# Editing a nanobody against a thioredoxin-dependent peroxiredoxin

The nanobody covered a patch of thioredoxin-dependent peroxiredoxin where an exposed strand and a glycine-rich turn lay beside a helix and a polar loop. All structures and outcomes described here were predicted by computation, and none was measured in an experiment.

Target sequence: MSELKIGDPAPDFNLAADGGRTIKLSDCRGKAVVVYFYPKDDTPGCTTEAQSFSALKPEFDALGVRIIGISPDTAAKHDRFKAKHGLAVDLAADTDSATCAAYGVWAEKSMYGKTYMGVERSTFLIKADGTIAQIWRKVKVPGHAEAILEAARGL

Starting nanobody: EVQLLESGGGEVQPGGSLRLSCAASGFTVGSSIMSWYRQAPGKQREWVSVIERDGSTDYAESVKGRFTISRDNAKNTLYLQMSSLRAEDTAVYYCTSWQNDPRRPGTSYIYWGQGTLVTVKP

A model of the two together, with the target as the first chain:
């Protein structure tokens, strides 16, 4: 299957999330959605990314744009991560990695000669009708949340 | 069918103790991630404690050292032992479990009990 492209319908998901909630993408119709994928709770880059989105959440709220972070960590780990860092974004638990795979961000990684599966840091801006407006792949965290906000303003 | 039935709530004096129980059916407690949440009147629901599949536990800062989560796999029951109770612990306490749906990739379910009221009187 080829990679997701701008204009494609975003794959649906129905995931346990922090706060004992469930997040279903198809329930978000009528609002644009930022879905960002990150490798692992409570690592420096992932923490900085979540903090950056949390700091900008009032601006996203003013635009009516929802922010959802997704990683393979459990909802319980998301609860701990949010509480530890005072994060404001919703975090969904893709513990079977199926949502990461459907978005094409579950990839083979190599570290010191060993291979493992992991998340390639990526962000999808999804329009209110559920179609993909923009895609960022292999994201570098500095400045990223600000770039997403600017893109969301241009919807 | 997954069911969670909490019990053990009631009125208690400050400094007192209660043990909450959550009888589970339709799944095995020891193979699930289970949590306690609570909701005080007029406040948002907050996470209290978790026990992971491997038995590791964690707690919200406000209850560390006073509350202990545990499970009894033979009785298929989750517990929350509460001690040194304070007025701010007054809330409805909820047992939860969440599970991936093995037949529907990218789908998970969160199951909630009905809650049990804990009141810490002045």

Residues are numbered sequentially along each chain, not by an antibody scheme. In the starting design, G106 and S108 of the binder's CDR3 made backbone hydrogen bonds with target strand residue N14, while W98 lay against target A16, T74, A75 and T95. Framework residues Y37 and W112 met the target's turn at G20, and binder W47, V50 and D58 faced the target helix bearing A76, D79 and R80.

## CDR3 along the target strand

The first candidate, G106V/S108W, was predicted to bind far worse than the starting design. Besides pairing with target N14, G106 had hydrogen-bonded through its backbone to target D96, and S108 to the backbone of target A16. The edited nanobody could not be placed reliably. Backbone pairing draws two chains close together, so there may have been too little room for the larger side chains.

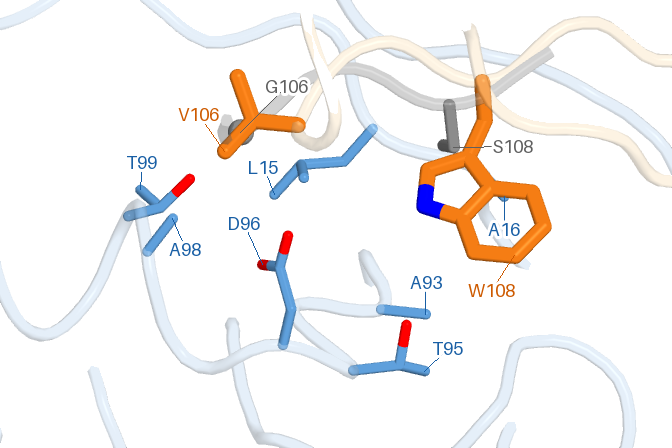
S108W and G106V near target L15, A16, T95 and D96, with old side chains in gray, new ones in orange and target residues in blue. Dashes in these pictures mark polar contacts in a single prediction; only those that persist from model to model count as bonds in the text.

With V50I/D58T/S108T, computed binding went down sharply. In CDR2, V50 had rested on target A76 and D58 had formed a salt bridge with target R80. The edits removed that charge and added bulk at positions 50 and 108, but no dependable complex emerged to show which change mattered.

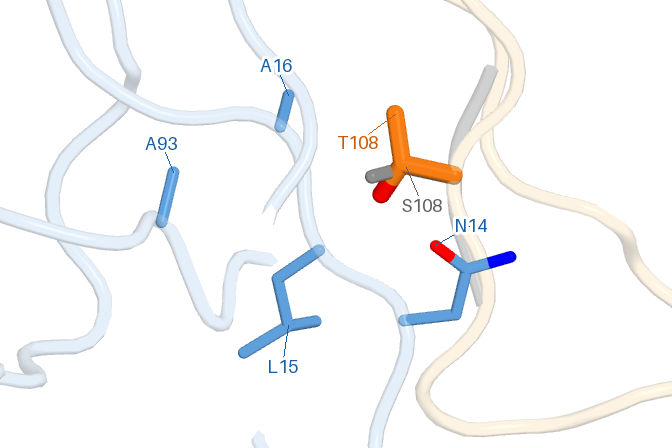
S108T beside target N14, L15, A16 and A93.

E52W/S108M underperformed in silico by a wide margin. E52 in CDR2 had only grazed target T74, A76 and K77, and tryptophan put a large ring there. Methionine, although flexible, lacked the serine hydroxyl suited to bonding with the target backbone. The binding orientation was again uncertain.

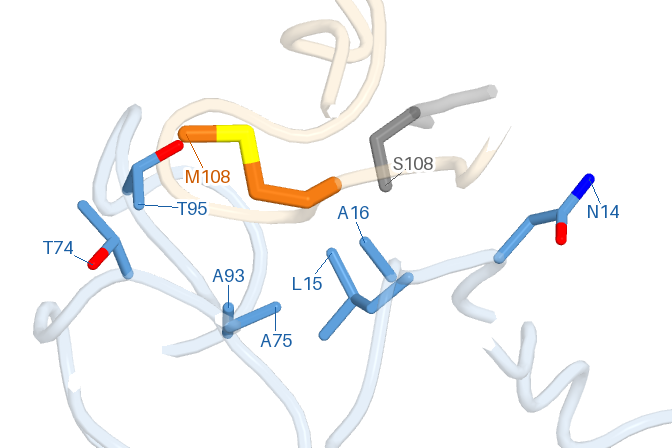
S108M, laid onto the earlier design's pose, near target N14, A16, A93 and T95.

The predicted effect of P105N/I110L, both in CDR3, was strongly negative. P105 had lain at the margin of target D96 and A98, whereas I110 had nestled against target A16, G20 and R21. Losing proline may have loosened the loop, or leucine's different branching may have fitted the turn poorly; without a trustworthy pose, both remained conjecture. The starting design was still the running best.

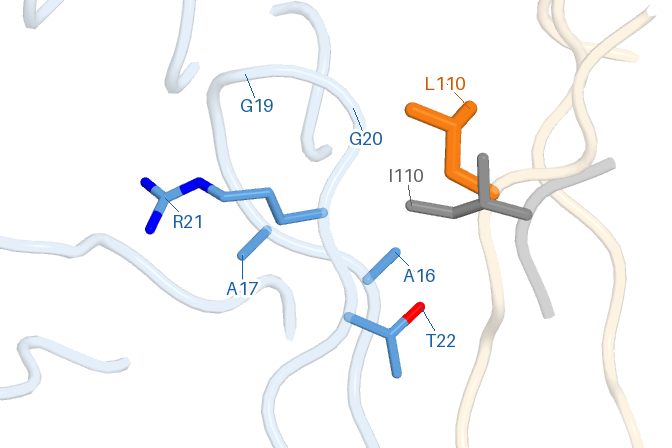
I110L, laid onto the earlier design's pose, near target A16, G20 and R21.

## The CDR3 stem and the CDR2 rim

W98E/Y109R was predicted to bind better and became the running best. E98 kept tryptophan's contacts with target A16, T74 and A75, gave up T95, and gained a hydrogen bond to the A75 backbone. A75 begins the helix, where free backbone amides commonly favor a carboxylate. R109 brushed target A16 and T22, where tyrosine had made no lasting contact, and binder I110 lost touch with target R21. Helix capping was a plausible explanation, although neither edit was tested alone.

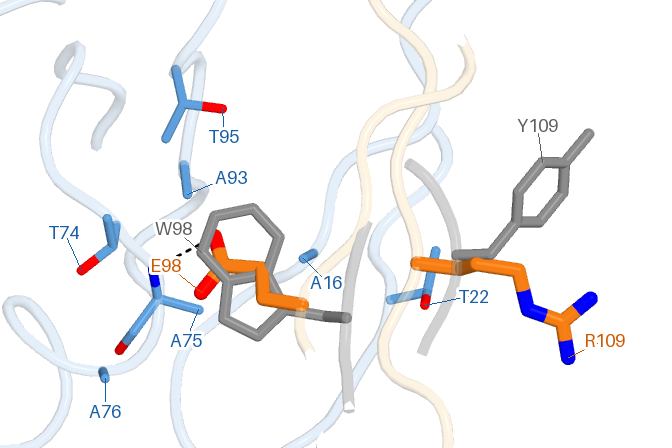
W98E and Y109R with target A16, T22, T74, A75 and A76.

On this background, D58E/S108Q lowered computed binding greatly. E58 preserved the salt bridge to target R80. Q108 still paired with target N14 and reached T95 with a new hydrogen bond, but merely leaned on A16 instead of bonding to its backbone. Binder T107 gained contact with N14, while W112 lost its bond to target G20. The new contacts apparently did not compensate for those lost with the target backbone.

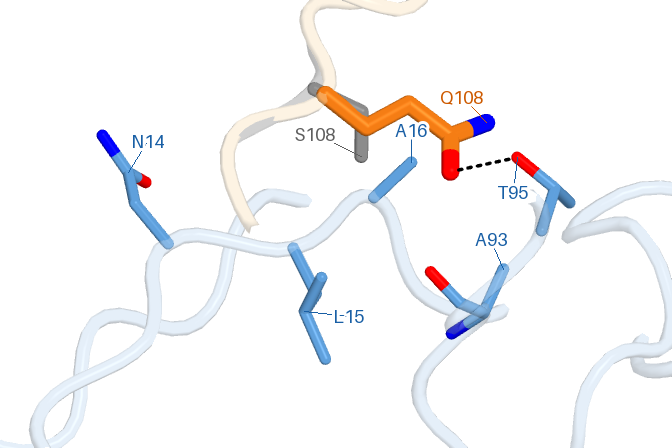
S108Q among target N14, A16 and T95.

E52N/T107S had a negative predicted effect. N52 gave up glutamate's light contacts with target T74 and K77, and S107 skimmed target N14 but no longer L15. Although binder Y37 gained a hydrogen bond to target G20, G106 lost its backbone pairing with N14, suggesting that peripheral residues could help position the loop.

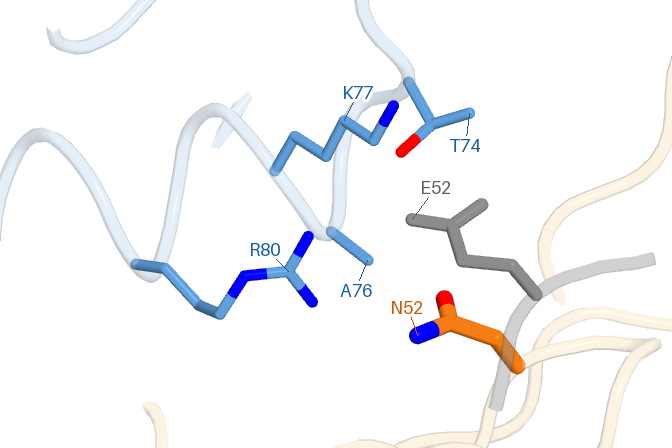
E52N facing target T74, A76, K77 and R80.

Computed binding fell steeply with E52R/G106I. Arginine reversed a charge near target K77, and isoleucine replaced the glycine whose backbone had bonded to target N14 and D96. Repulsion and crowding were both possible, but the complex was too uncertain to distinguish them.

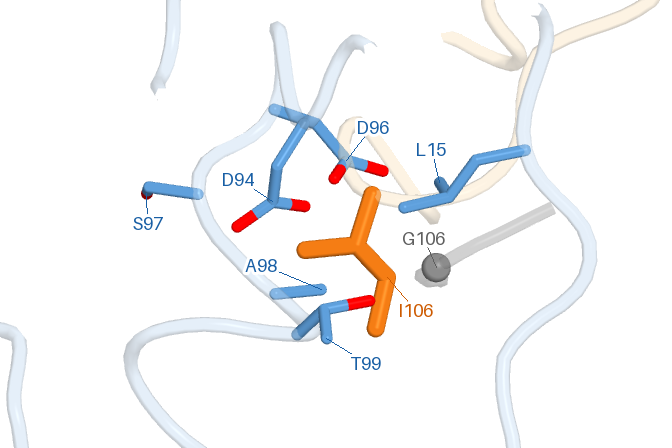
G106I, laid onto the earlier design's pose, near target L15, D96, A98 and T99.

V50I/D58L/S108T was predicted to bind much worse than the running best. Leucine could not reproduce the salt bridge to target R80, and no reliable placement was found. This candidate shared V50I and S108T with the second, raising the possibility that even an extra methyl group was unwelcome against target A76 or the strand.

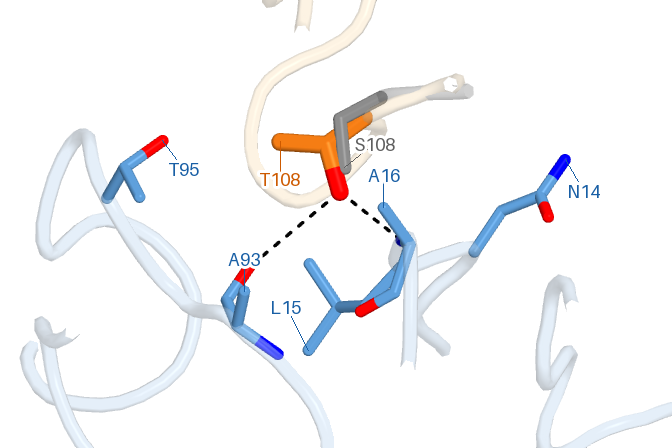
S108T near target N14, A16, A93 and T95.

## CDR3 between the polar loop and the helix

G106A/R109D underperformed in silico. The nanobody adopted a different pose, in which A106 touched target T95 in place of glycine's bonds to N14 and D96, and D109 lost arginine's faint contacts with target A16 and T22. Alanine, valine and isoleucine at position 106 had all accompanied losses, consistent with a need for glycine's small size or backbone freedom, though each came with another edit.

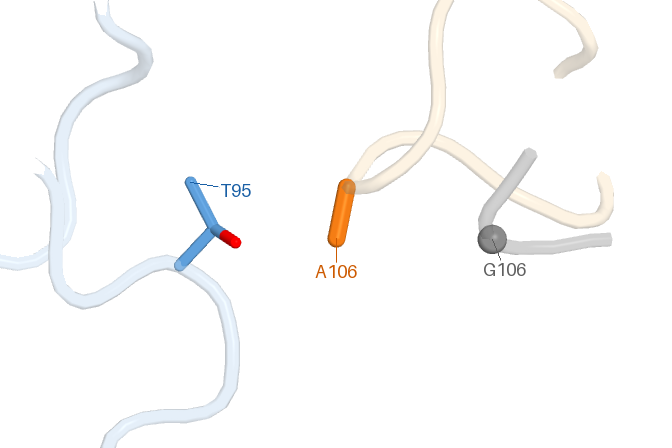
G106A beside target T95, with the old binder laid onto the new pose.

T57I/N100R/R104V left computed binding essentially unchanged and was not carried forward. Binder position 100 exchanged a hydrogen bond to target T95 for a salt bridge with D96, while positions 57 and 104 made no persistent target contact before or after. One polar interaction may simply have substituted for another.

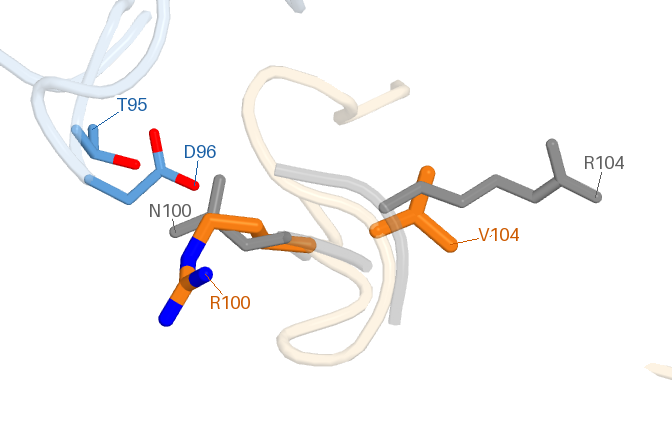
N100R and R104V with target T95 and D96.

For N100E/R109N, the predicted effect was negative. The pose changed, the hydrogen bond to target T95 disappeared, and neither new residue engaged the target consistently. Target D96 may have repelled glutamate at a position where asparagine and arginine had both found partners.

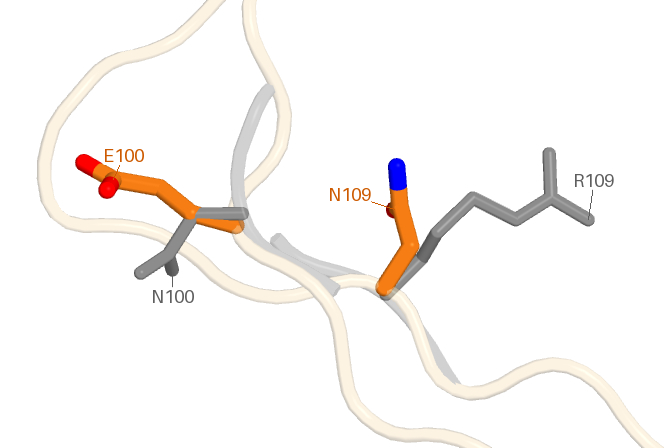
N100E and R109N, with the old binder laid onto the new pose and no target residue close enough to draw.

E98D/S108F sent computed binding far down. Aspartate retained the charge but may have been too short to reach the backbone of target A75, while phenylalanine put a ring where serine had bonded to target A16. No convincing pose emerged. Since every other candidate replacing S108 had also fared badly, this said little about aspartate itself.

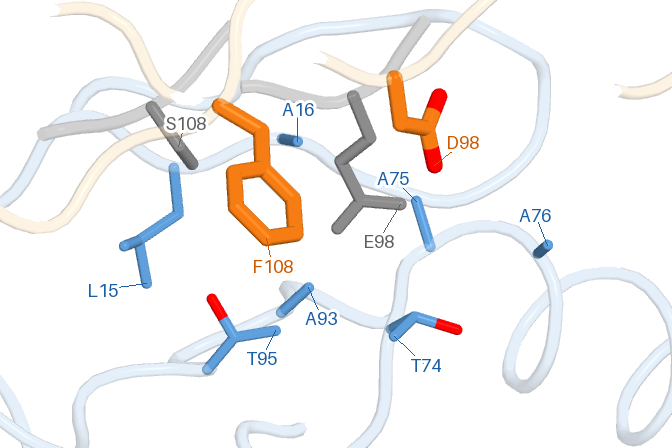
E98D and S108F near target A16, T74, A75 and T95.

## CDR1 and CDR2 facing the helix

I33V/T57I outperformed the running best in silico, and both edits were kept. In CDR1, V33 rested against target T74 as isoleucine had, and I57 in CDR2 still had no steady partner. Binder Y37 lost contact with target G19, and W112 its hydrogen bond to target G20. The contacts did not explain the gain.

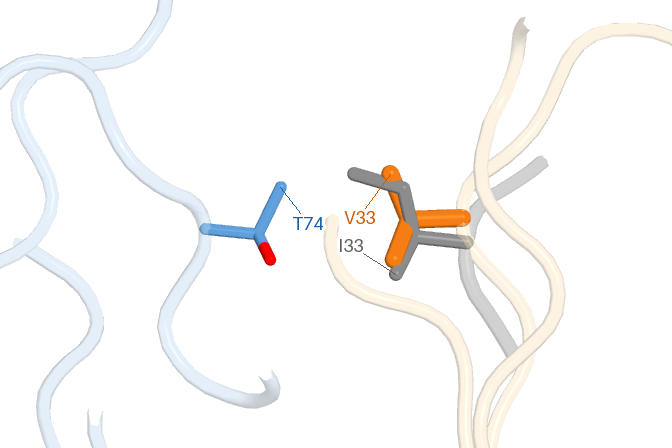
I33V beside target T74.

Computed binding went up with D58A/R109Y/I110V, which became the running best. A58 still touched target R80 without a salt bridge, the restored Y109 grazed target N14 and A16, and V110 maintained contact with A16 and G20. Binder Y37 settled against target G19 and G20 and bonded to the G20 backbone, while V33 eased away from target T74 and E98 from A16. Smaller side chains may have let the framework sit closer to the turn, but no single edit could be credited.

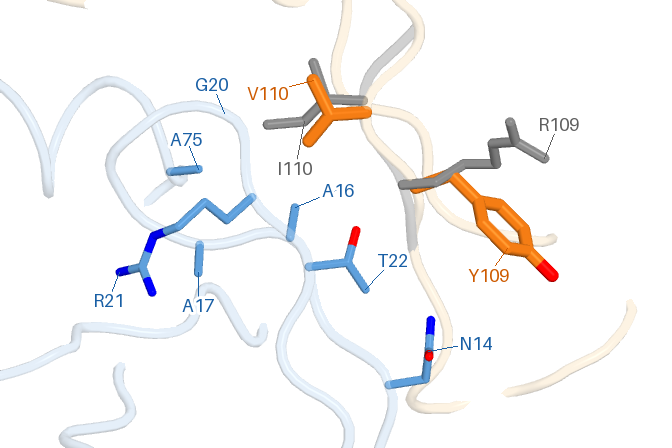
I110V and R109Y near target N14, A16, G20 and T22.

V33I/A58D/P102R was predicted to bind worse and was set aside. I33 regained contact with target T74, D58 its salt bridge with R80, and E98 its contact with A16. Position 102 in CDR3 had no stable target contact as either proline or arginine. The restored contacts thus did not account for the loss, which might have reflected the reversions or a looser loop without proline.

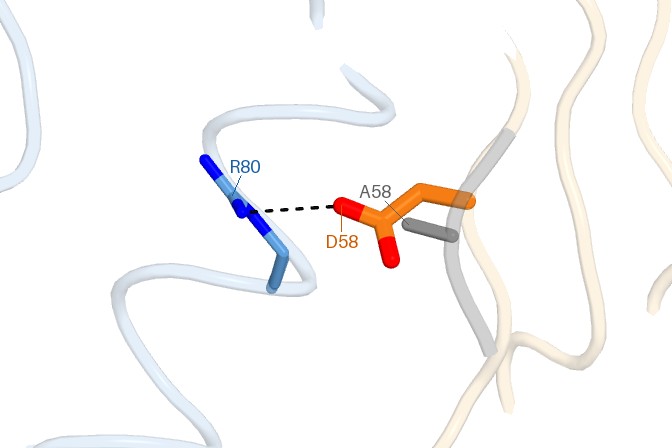
A58D beside target R80.

## The interface as a whole

The best design overall carried I33V/T57I/D58A/W98E/I110V. It was predicted to bind far better than the starting nanobody, with a confidently modelled interface.

Final nanobody: EVQLLESGGGEVQPGGSLRLSCAASGFTVGSSVMSWYRQAPGKQREWVSVIERDGSIAYAESVKGRFTISRDNAKNTLYLQMSSLRAEDTAVYYCTSEQNDPRRPGTSYVYWGQGTLVTVKP

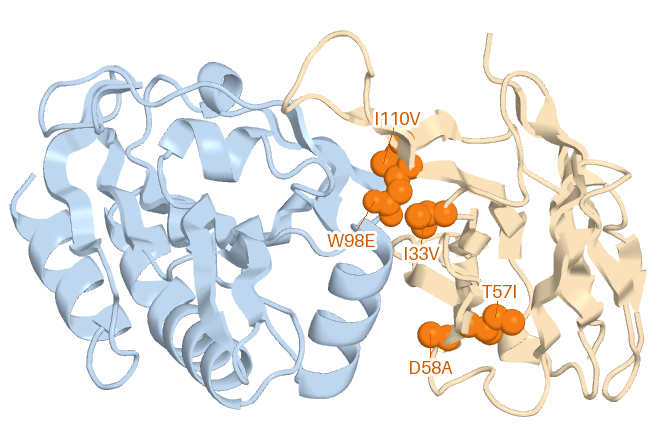
The whole final complex, with the target in pale blue, the binder in pale orange and side chains that differ from the start as orange spheres.

The predictions favored a CDR3 paired closely with the target strand: glycine at 106 and serine at 108 against target N14, and a β-branched hydrophobic residue, valine or isoleucine, at 110 over A16 and G20. At the start of the target helix, they favored designs with glutamate at 98, which in the final complex bonded to the backbones of A75 and A76. Binder E52 hydrogen-bonded to target T74, and N100 to T95, with arginine at 100 also apparently tolerated. The framework aromatics Y37, W47 and W112, never edited, covered the turn and helix, while R45 bonded to the backbone of target G19.

Small nonpolar side chains at binder positions 33, 50 and 58 suited the best design, and a salt bridge to target R80 was dispensable. Because edits always came in groups, these preferences remained inferences. The predictions argued most consistently against enlarging positions 106 or 108, and more tentatively against placing an acid at 100 or removing the CDR3 prolines.